# Nanobody variants against a cupin domain protein

The target was a cupin domain protein from Pseudomonadota.

Target sequence: MRRIVTGHDRGKSVVMIDSPPSRSIGEDVGGLYEIWNTDGDPINSSDSSDKADIDIVLSPAKNGTKFRYFKINPTPDGVPPEILENLAAEAFKKIGAEHERVDTTKHPTMHKTKTIDYIILLEGDVTLLLDEDEVVLQPFDVVVQRGTNHAWINNGSEPALFIAVLIDANINE

Starting nanobody, numbered sequentially along the chain: EVQLVESGGGLVQAGGSLRLSCVASGITIKDHYIAWYRQPPGNERDWVATISNTLIKYADSVKGRFTVSRDNAKNTLYLQMNSLEPEDTATYYCWDMTAYIWGQGTLVTVSS

Here is the predicted structure of the unmutated complex.
Amino acid sequence: MRRIVTGHDRGKSVVMIDSPPSRSIGEDVGGLYEIWNTDGDPINSSDSSDKADIDIVLSPAKNGTKFRYFKINPTPDGVPPEILENLAAEAFKKIGAEHERVDTTKHPTMHKTKTIDYIILLEGDVTLLLDEDEVVLQPFDVVVQRGTNHAWINNGSEPALFIAVLIDANINE
Amino acid sequence: EVQLVESGGGLVQAGGSLRLSCVASGITIKDHYIAWYRQPPGNERDWVATISNTLIKYADSVKGRFTVSRDNAKNTLYLQMNSLEPEDTATYYCWDMTAYIWGQGTLVTVSS
């Protein structure tokens, strides 16, 4: 994973950052890999700080955005539901997202955020699970997540890889 | 490099006991969910037991006969198997459920 961030030096375009993600968390449970954040509106291009170089939480700041890679590990097979629930609870805690598991009746990893998300599957065999629907994804399929309760079910044998932009939003259900 | 390596498998008579070990290297398993699975010949892998800091759970077929334990100083998981039956014949795997890492397996054969 490599991020390139551009900016201005004396009115000329330059590379400001050429590095791996600024921070990552929860790599052992898949993980979040942070590329870039914005923390307000309007965005001031003269602010050259790396706002992704902060303690990681799942959702962006009010009126902000978060741009990241994320990984989803394969689901354990054949275990009691209690163990799946505990694994999901610990994984979401490791990524600072335990409060976003609002209704897990249908699946332990069901969660929602007050965001519009632009999401691309890059690698893996994944089903998007919603309250009333399921969608089997192919690599390079795109999902616009509109604050909906969902789970990513990895049916493969390897971590699935996504790239996403989360945009703070007012969600009315 | 992260590895889980099982050992302690072998041939045992029905009613006998074995102790399996799973040694982790390249990762610390202290705060992880670690499981034992078994695969009988020609069958799918079955869950046997899970241990974490907060719970220990067993499959009904092994309750009261098998005990899972952990030595954090040795970064090692154990499975004590007592009162073995021919139906316990399988390749036994350890699996770090937190890190998604499988061991290579160790064969247990229980003769009647």
């Amino acid at each position: 994973m490599r991020r390139i961030v551009t900016g201005h030096d004396r009115g000329k375009s330059v590379v400001m950052i050429d590095s791996p993600p600024s921070r990552s968390i929860g790599e052992d449970v898949g993980g979040l890999y942070e590329i870039w954040n914005t923390d307000g509106d309007p965005i001031n291009s003269s602010d050259s700080s790396d706002k992704a170089d902060i303690d990681i939480v799942l959702s962006p700041a009010k009126n902000g955005t978060k741009f990241r890679y994320f990984k989803i590990n394969p689901t354990p097979d054949g275990v009691p539901p209690e163990i799946l629930e505990n694994l999901a609870a610990e994984a979401f805690k490791k990524i600072g997202a335990e409060h976003e598991r609002v209704d897990t009746t249908k699946h332990p990893t069901m969660h929602k955020t007050k965001t519009i998300d632009y999401i691309i599957l890059l690698e893996g065999d994944v089903t998007l699970l919603l309250d009333e629907d399921e969608v089997v994804l192919q690599p390079f399929d795109v999902v616009v997540q509109r604050g909906t309760n969902h789970a990513w079910i990895n049916n493969g044998s390897e971590p699935a890889l996504f790239i996403a932009v989360l945009i703070d939003a007012n969600i009315n259900e | 490099e992260v590895q889980l390596v099982e050992s302690g498998g072998g041939l045992v008579q029905a009613g006998g006991s074995l102790r399996l070990s799973c040694v982790a290297s390249g990762i610390t398993i202290k705060d992880h969910y670690i499981a034992w699975y078994r695969q009988p010949p020609g069958n799918e892998r079955d869950w046997v037991a899970t241990i974490s800091n907060t719970l220990i759970k067993y499959a009904d077929s092994v309750k009261g006969r098998f005990t899972v334990s952990r030595d954090n100083a040795k970064n090692t998981l154990y499975l004590q198997m007592n009162s073995l039956e021919p139906e316990d014949t399988a390749t036994y795997y350890c699996w770090d459920m937190t890190a998604y890492i499988w061991g290579q397996g160790t064969l247990v054969t229980v003769s009647s």

All structures and effects on binding described here were computed, not measured.

## 1. M97→W and T98→K

Together, the CDR3 mutations M97→W and T98→K were predicted to be harmful. The binder's M97 had rested against a hydrophobic patch formed by target P76, V79, I83 and L87, while T98 only grazed the target. The variant could not be placed reliably. A rigid indole may have crowded the patch, or lysine may have been repelled by target K94.

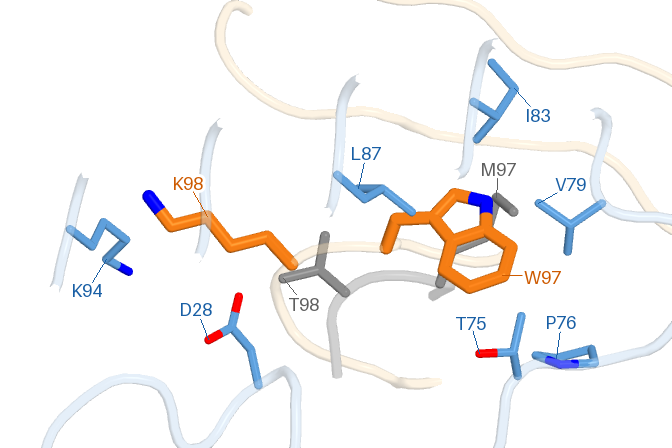
M97→W and T98→K near target D28, P76, V79, I83, L87 and K94, with old side chains gray, new ones orange and target residues blue. In every panel, a dashed line is a polar contact in that particular model; the text follows the consensus of the predictions, so the two can differ.

## 2. T50→L and M97→V

Pairing T50→L in CDR2 with M97→V was expected to hurt. Both original side chains had touched target I83, and no dependable complex emerged without them. Leucine is larger than threonine and valine reaches less far than methionine, so either could have spoiled the fit.

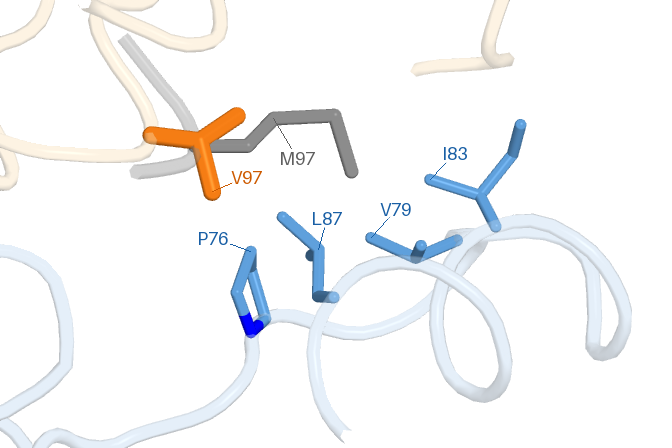
M97→V beside target P76, V79, I83 and L87.

## 3. T98→D and Y100→M

The CDR3 combination T98→D and Y100→M was computed to be unfavorable. The ring of binder Y100 had lain against target P74 and S157, but the variant's position was uncertain. Losing that flat surface, or bringing a negative charge near target D28, might account for the result.

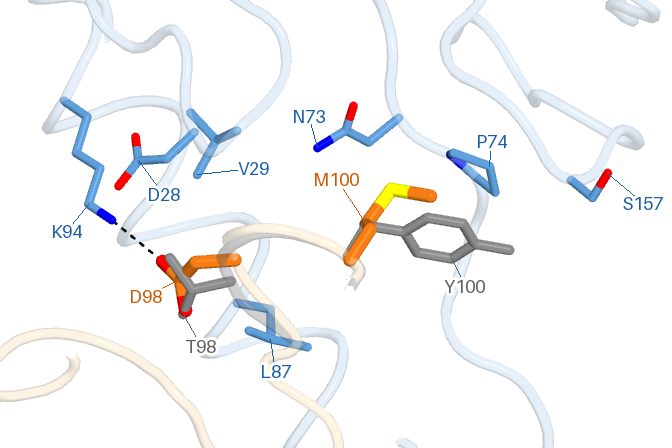
T98→D and Y100→M near target D28, V29, N73, P74 and S157.

## 4. Y33→N and L55→V

Y33→N in CDR1, made with L55→V in CDR2, was predicted to diminish binding. Binder Y33 had covered N86, L87 and E90 on a target helix, and L55 had brushed N86. Both replacements were smaller and may have left that helix poorly covered, though the modelled complex was too uncertain to tell.

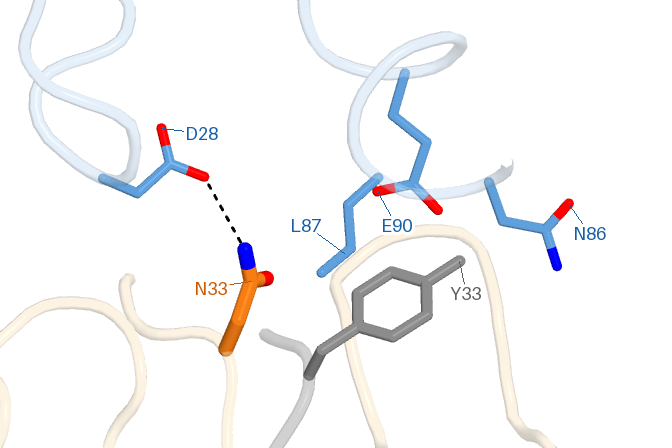
Y33→N near target N86, L87 and E90.

## 5. T50→I and M97→L

A variant carrying T50→I and M97→L was expected to hurt binding. Both mutations placed branched hydrocarbon side chains where the originals had met target I83. Despite this plausible chemistry, no trustworthy binding arrangement was found, and the two effects could not be separated.

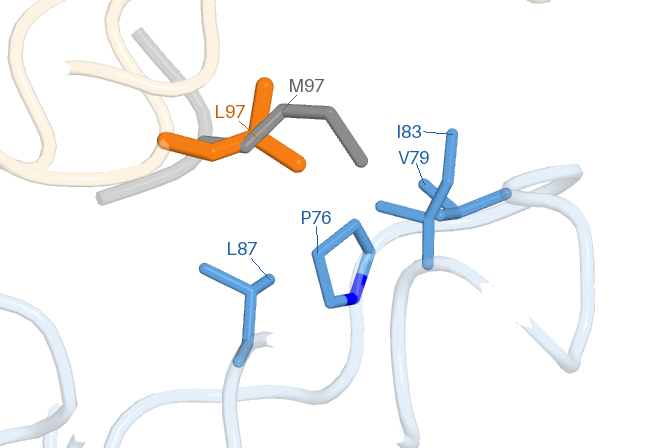
M97→L beside target P76, V79, I83 and L87.

## 6. A99→V

The CDR3 mutation A99→V was predicted to be harmless, with no real gain. Valine, like alanine, only skimmed target D28, so its extra carbons apparently found little to cover. Binder M97 lost contact with target V79 and L87. The starting sequence remained the working design.

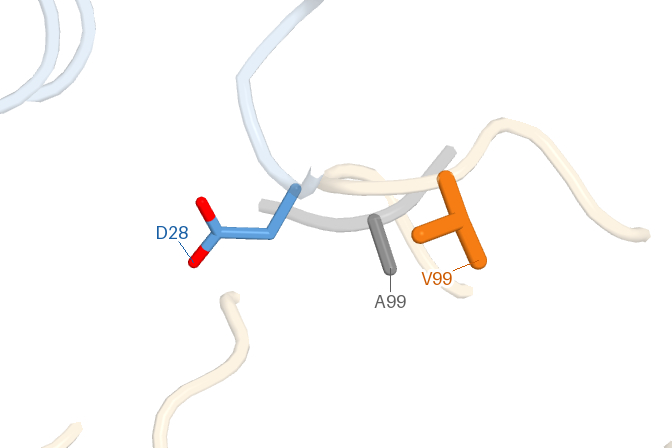
A99→V next to target D28.

## 7. Y33→V

On its own, Y33→V was computed to be unfavorable. Tyrosine had spanned target N86, L87 and E90, and with valine the binder had no well-defined placement. A short, nonpolar side chain probably suited this partly polar stretch of helix poorly.

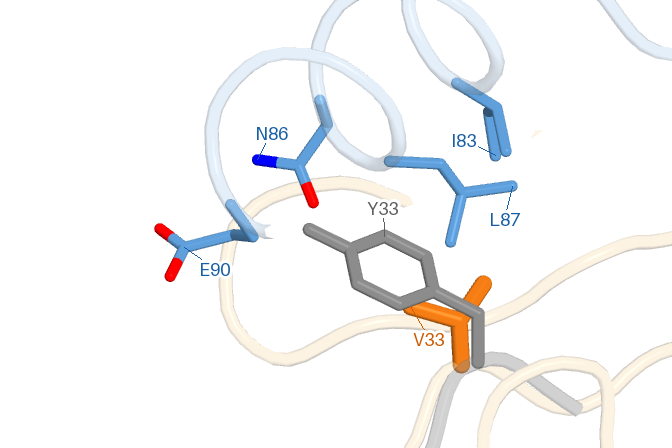
Y33→V near target I83, N86, L87 and E90.

## 8. Y33→H

Y33→H was predicted to boost binding greatly. Histidine kept tyrosine's contacts with target N86, L87 and E90 and added a hydrogen bond to N86. In CDR2, binder T54 also gained a hydrogen bond to N86, and L55 settled against the same residue.

A compact polar ring may have let CDR2 approach the helix while preserving a flat surface that asparagine and valine lacked. This variant became the working design.

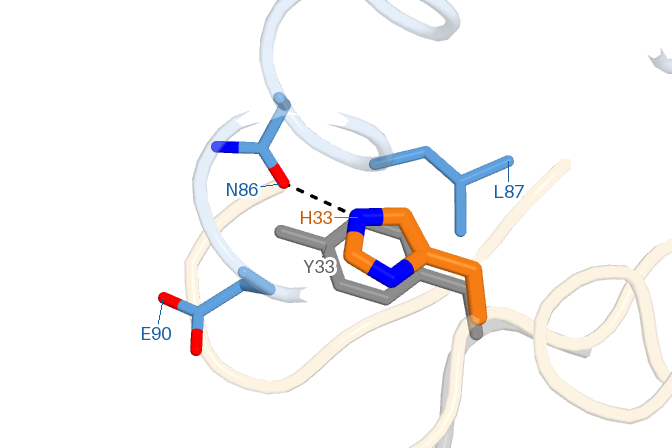
Y33→H beside target N86, L87 and E90.

## 9. L55→I

L55→I was expected to hurt severely. In the working design, leucine lay against target I83 and N86, whereas the isoleucine variant gave no reliable complex. Because the two residues are isomers, shape was the likely cause: isoleucine branches closer to the backbone, which may have disturbed CDR2.

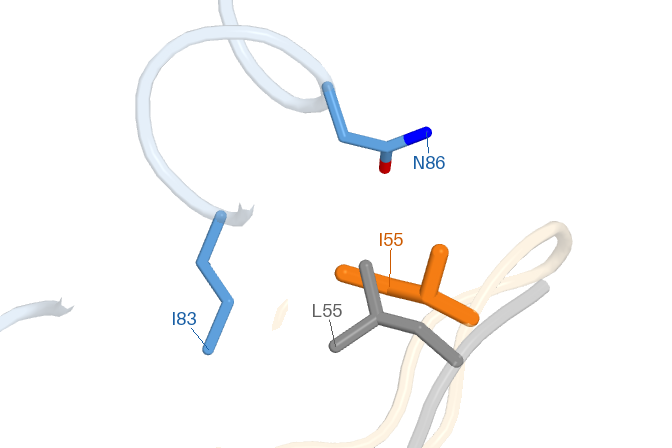
L55→I near target I83 and N86.

## 10. L55→M

L55→M was computed to be roughly neutral. Methionine met target I83 and N86 just as leucine had, suggesting that a flexible, unbranched chain could fill the same space. The working design kept leucine.

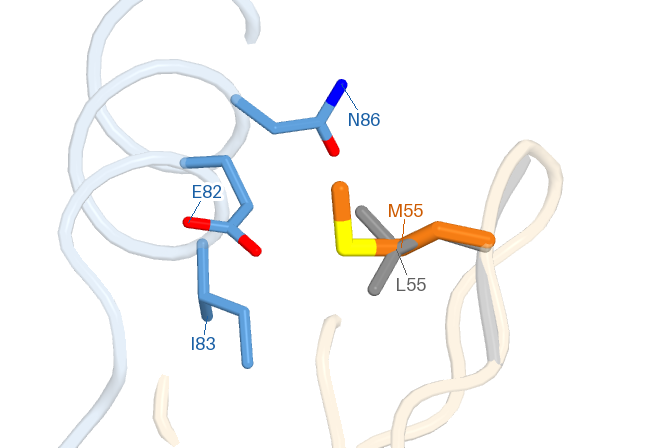
L55→M near target E82, I83 and N86.

## 11. H32→N and L55→M

Combining H32→N in CDR1 with L55→M was predicted to be very harmful. Binder H32 had leaned on target D28 and hydrogen-bonded to it, but asparagine made only glancing contact with D28 and K94. A new backbone-to-backbone hydrogen bond between binder A99 and target D28 did not compensate. M55 retained its contacts and had been neutral alone, which pointed to the loss of histidine.

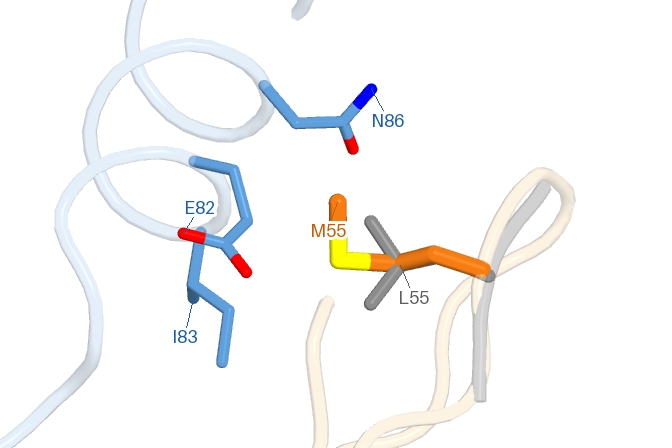
L55→M, one mutation of the pair, near target E82, I83 and N86.

## 12. T54→V

The CDR2 mutation T54→V was computed to be strongly unfavorable. Threonine had hydrogen-bonded to target N86, and the valine variant could not be positioned with confidence. Valine is similar in shape but has a methyl in place of the hydroxyl, so polarity probably mattered here, for either the contact or the loop's conformation.

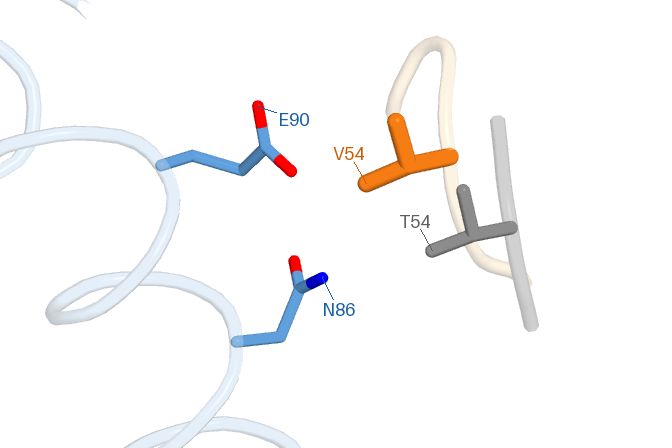
T54→V near target N86 and E90.

## 13. I34→V and M97→L

I34→V in CDR1, together with M97→L, was expected to help. Neither residue at binder position 34 made lasting contact with the target. L97 kept methionine's contacts with target P76 and L87 but gave up V79 and I83, so the contacts did not explain the gain.

Leucine had fared differently alongside T50→I in an earlier background, suggesting that its effect depended on its neighbors or was masked there. Both mutations entered the working design, with neither credited alone.

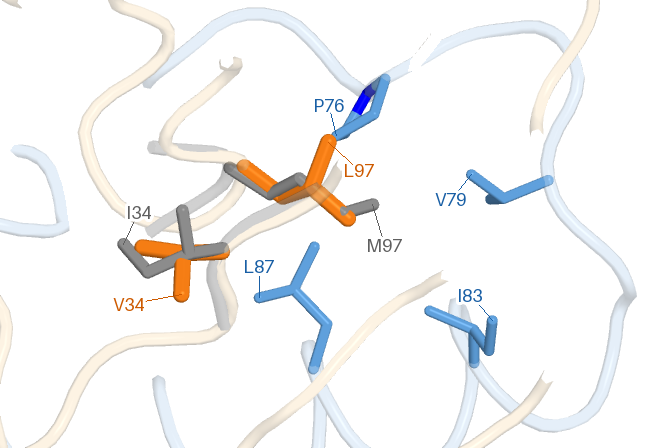
M97→L and I34→V, with target P76, V79, I83 and L87.

## 14. L55→M and W95→N

L55→M combined with W95→N in CDR3 was predicted to boost binding. By this stage binder L55 touched only target N86, and methionine reached I83 as well. W95 had contacted target P76 in the starting design but no longer did so steadily, and asparagine also stayed clear.

Binder L97 gained target V79 and Y100 gained N73. Meanwhile H33 and T54 lost their hydrogen bonds to target N86, and T98 lost its contact with D28. Since L55→M had been neutral earlier, removing the bulky tryptophan may have let the loops resettle, but that mutation was never tried alone. Both were carried into the working design.

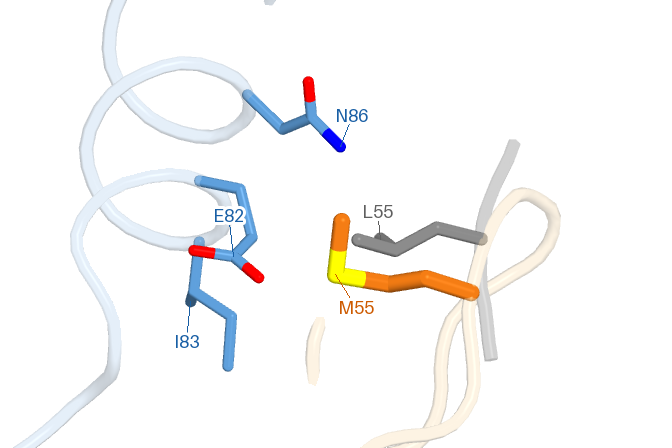
L55→M in this variant, beside target E82, I83 and N86.

## 15. T50→I and A99→P

A large loss of binding was predicted for T50→I with A99→P. I50 still met target I83, but P99 lay against target P74 where alanine had touched D28. Binder H32 lost its hydrogen bond to D28, M55 left I83, and L97 left V79, although T54 gained a hydrogen bond to target E90. Proline's constrained backbone may have shifted the binder, but isoleucine could also have contributed.

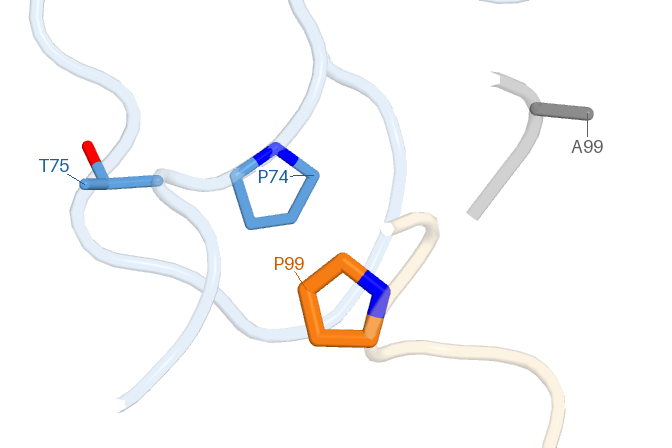
A99→P near target P74 and T75, with the old binder laid onto the new pose.

## 16. H32→A

H32→A was expected to hurt badly. Alanine kept neither histidine's hydrogen bond to target D28 nor any steady contact. Binder L97 and Y100 also lost target V79 and N73, respectively. The hydrogen bonds from H33 and T54 to target N86 returned without rescuing the variant, which suggested that the link to D28 mattered more.

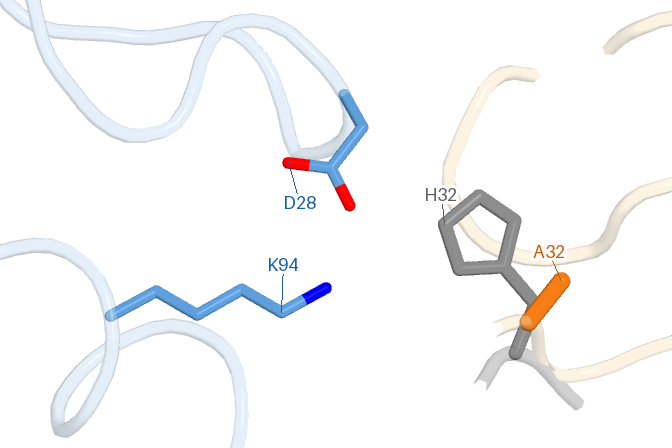
H32→A near target D28 and K94.

## 17. H32→N and Y100→R

H32→N with Y100→R was computed to be highly unfavorable. Asparagine again barely reached target D28 and K94. Arginine kept tyrosine's contacts with target N73 and P74, exchanged S157 for P76, and hydrogen-bonded to the P74 backbone. The missing histidine was the likely cause, leaving arginine's own effect unresolved.

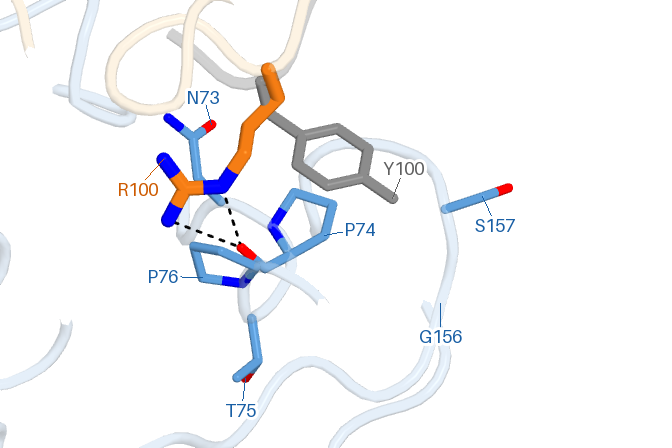
Y100→R near target N73, P74, P76 and S157.

## The final design

Variant 14 was the best overall, carrying Y33→H, I34→V, L55→M, W95→N and M97→L. It was predicted to bind far better than the starting nanobody, with a confidently modelled interface.

Final sequence: EVQLVESGGGLVQAGGSLRLSCVASGITIKDHHVAWYRQPPGNERDWVATISNTMIKYADSVKGRFTVSRDNAKNTLYLQMNSLEPEDTATYYCNDLTAYIWGQGTLVTVSS

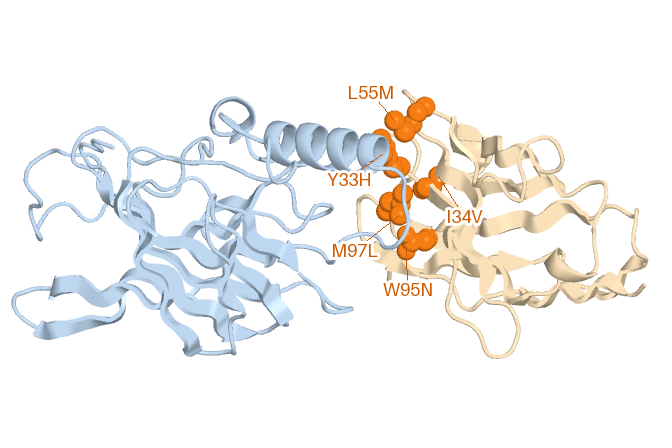
The final complex, with the target pale blue, the binder pale orange and side chains that differ from the start as orange spheres.

## What the predictions favor

The predictions favor histidines at binder positions 32 and 33. H32 hydrogen-bonded to target D28 in a loop, and every variant that replaced it fared far worse. H33 fitted against target N86 and L87 and gave the clearest single-mutation gain, although its hydrogen bond to N86 proved dispensable.

The target's hydrophobic patch of P76, V79, P80, I83 and L87 was covered by binder W47, T50, M55 and L97. Leucine or methionine suited positions 55 and 97. Around this patch, binder K57 formed a salt bridge with target E82, Y37 hydrogen-bonded to the D77 backbone, and the T98 backbone hydrogen-bonded to N73. These polar contacts were not tested in isolation, nor was the Y100 ring against target N73, P74 and S157.

The single mutations argue against valine at binder positions 33 and 54, isoleucine at 55 and alanine at 32. Larger side chains at 50, tryptophan or valine at 97, charges at 98, proline at 99 and replacements of Y100 appeared only in unfavorable pairs, so they call for caution on weaker evidence.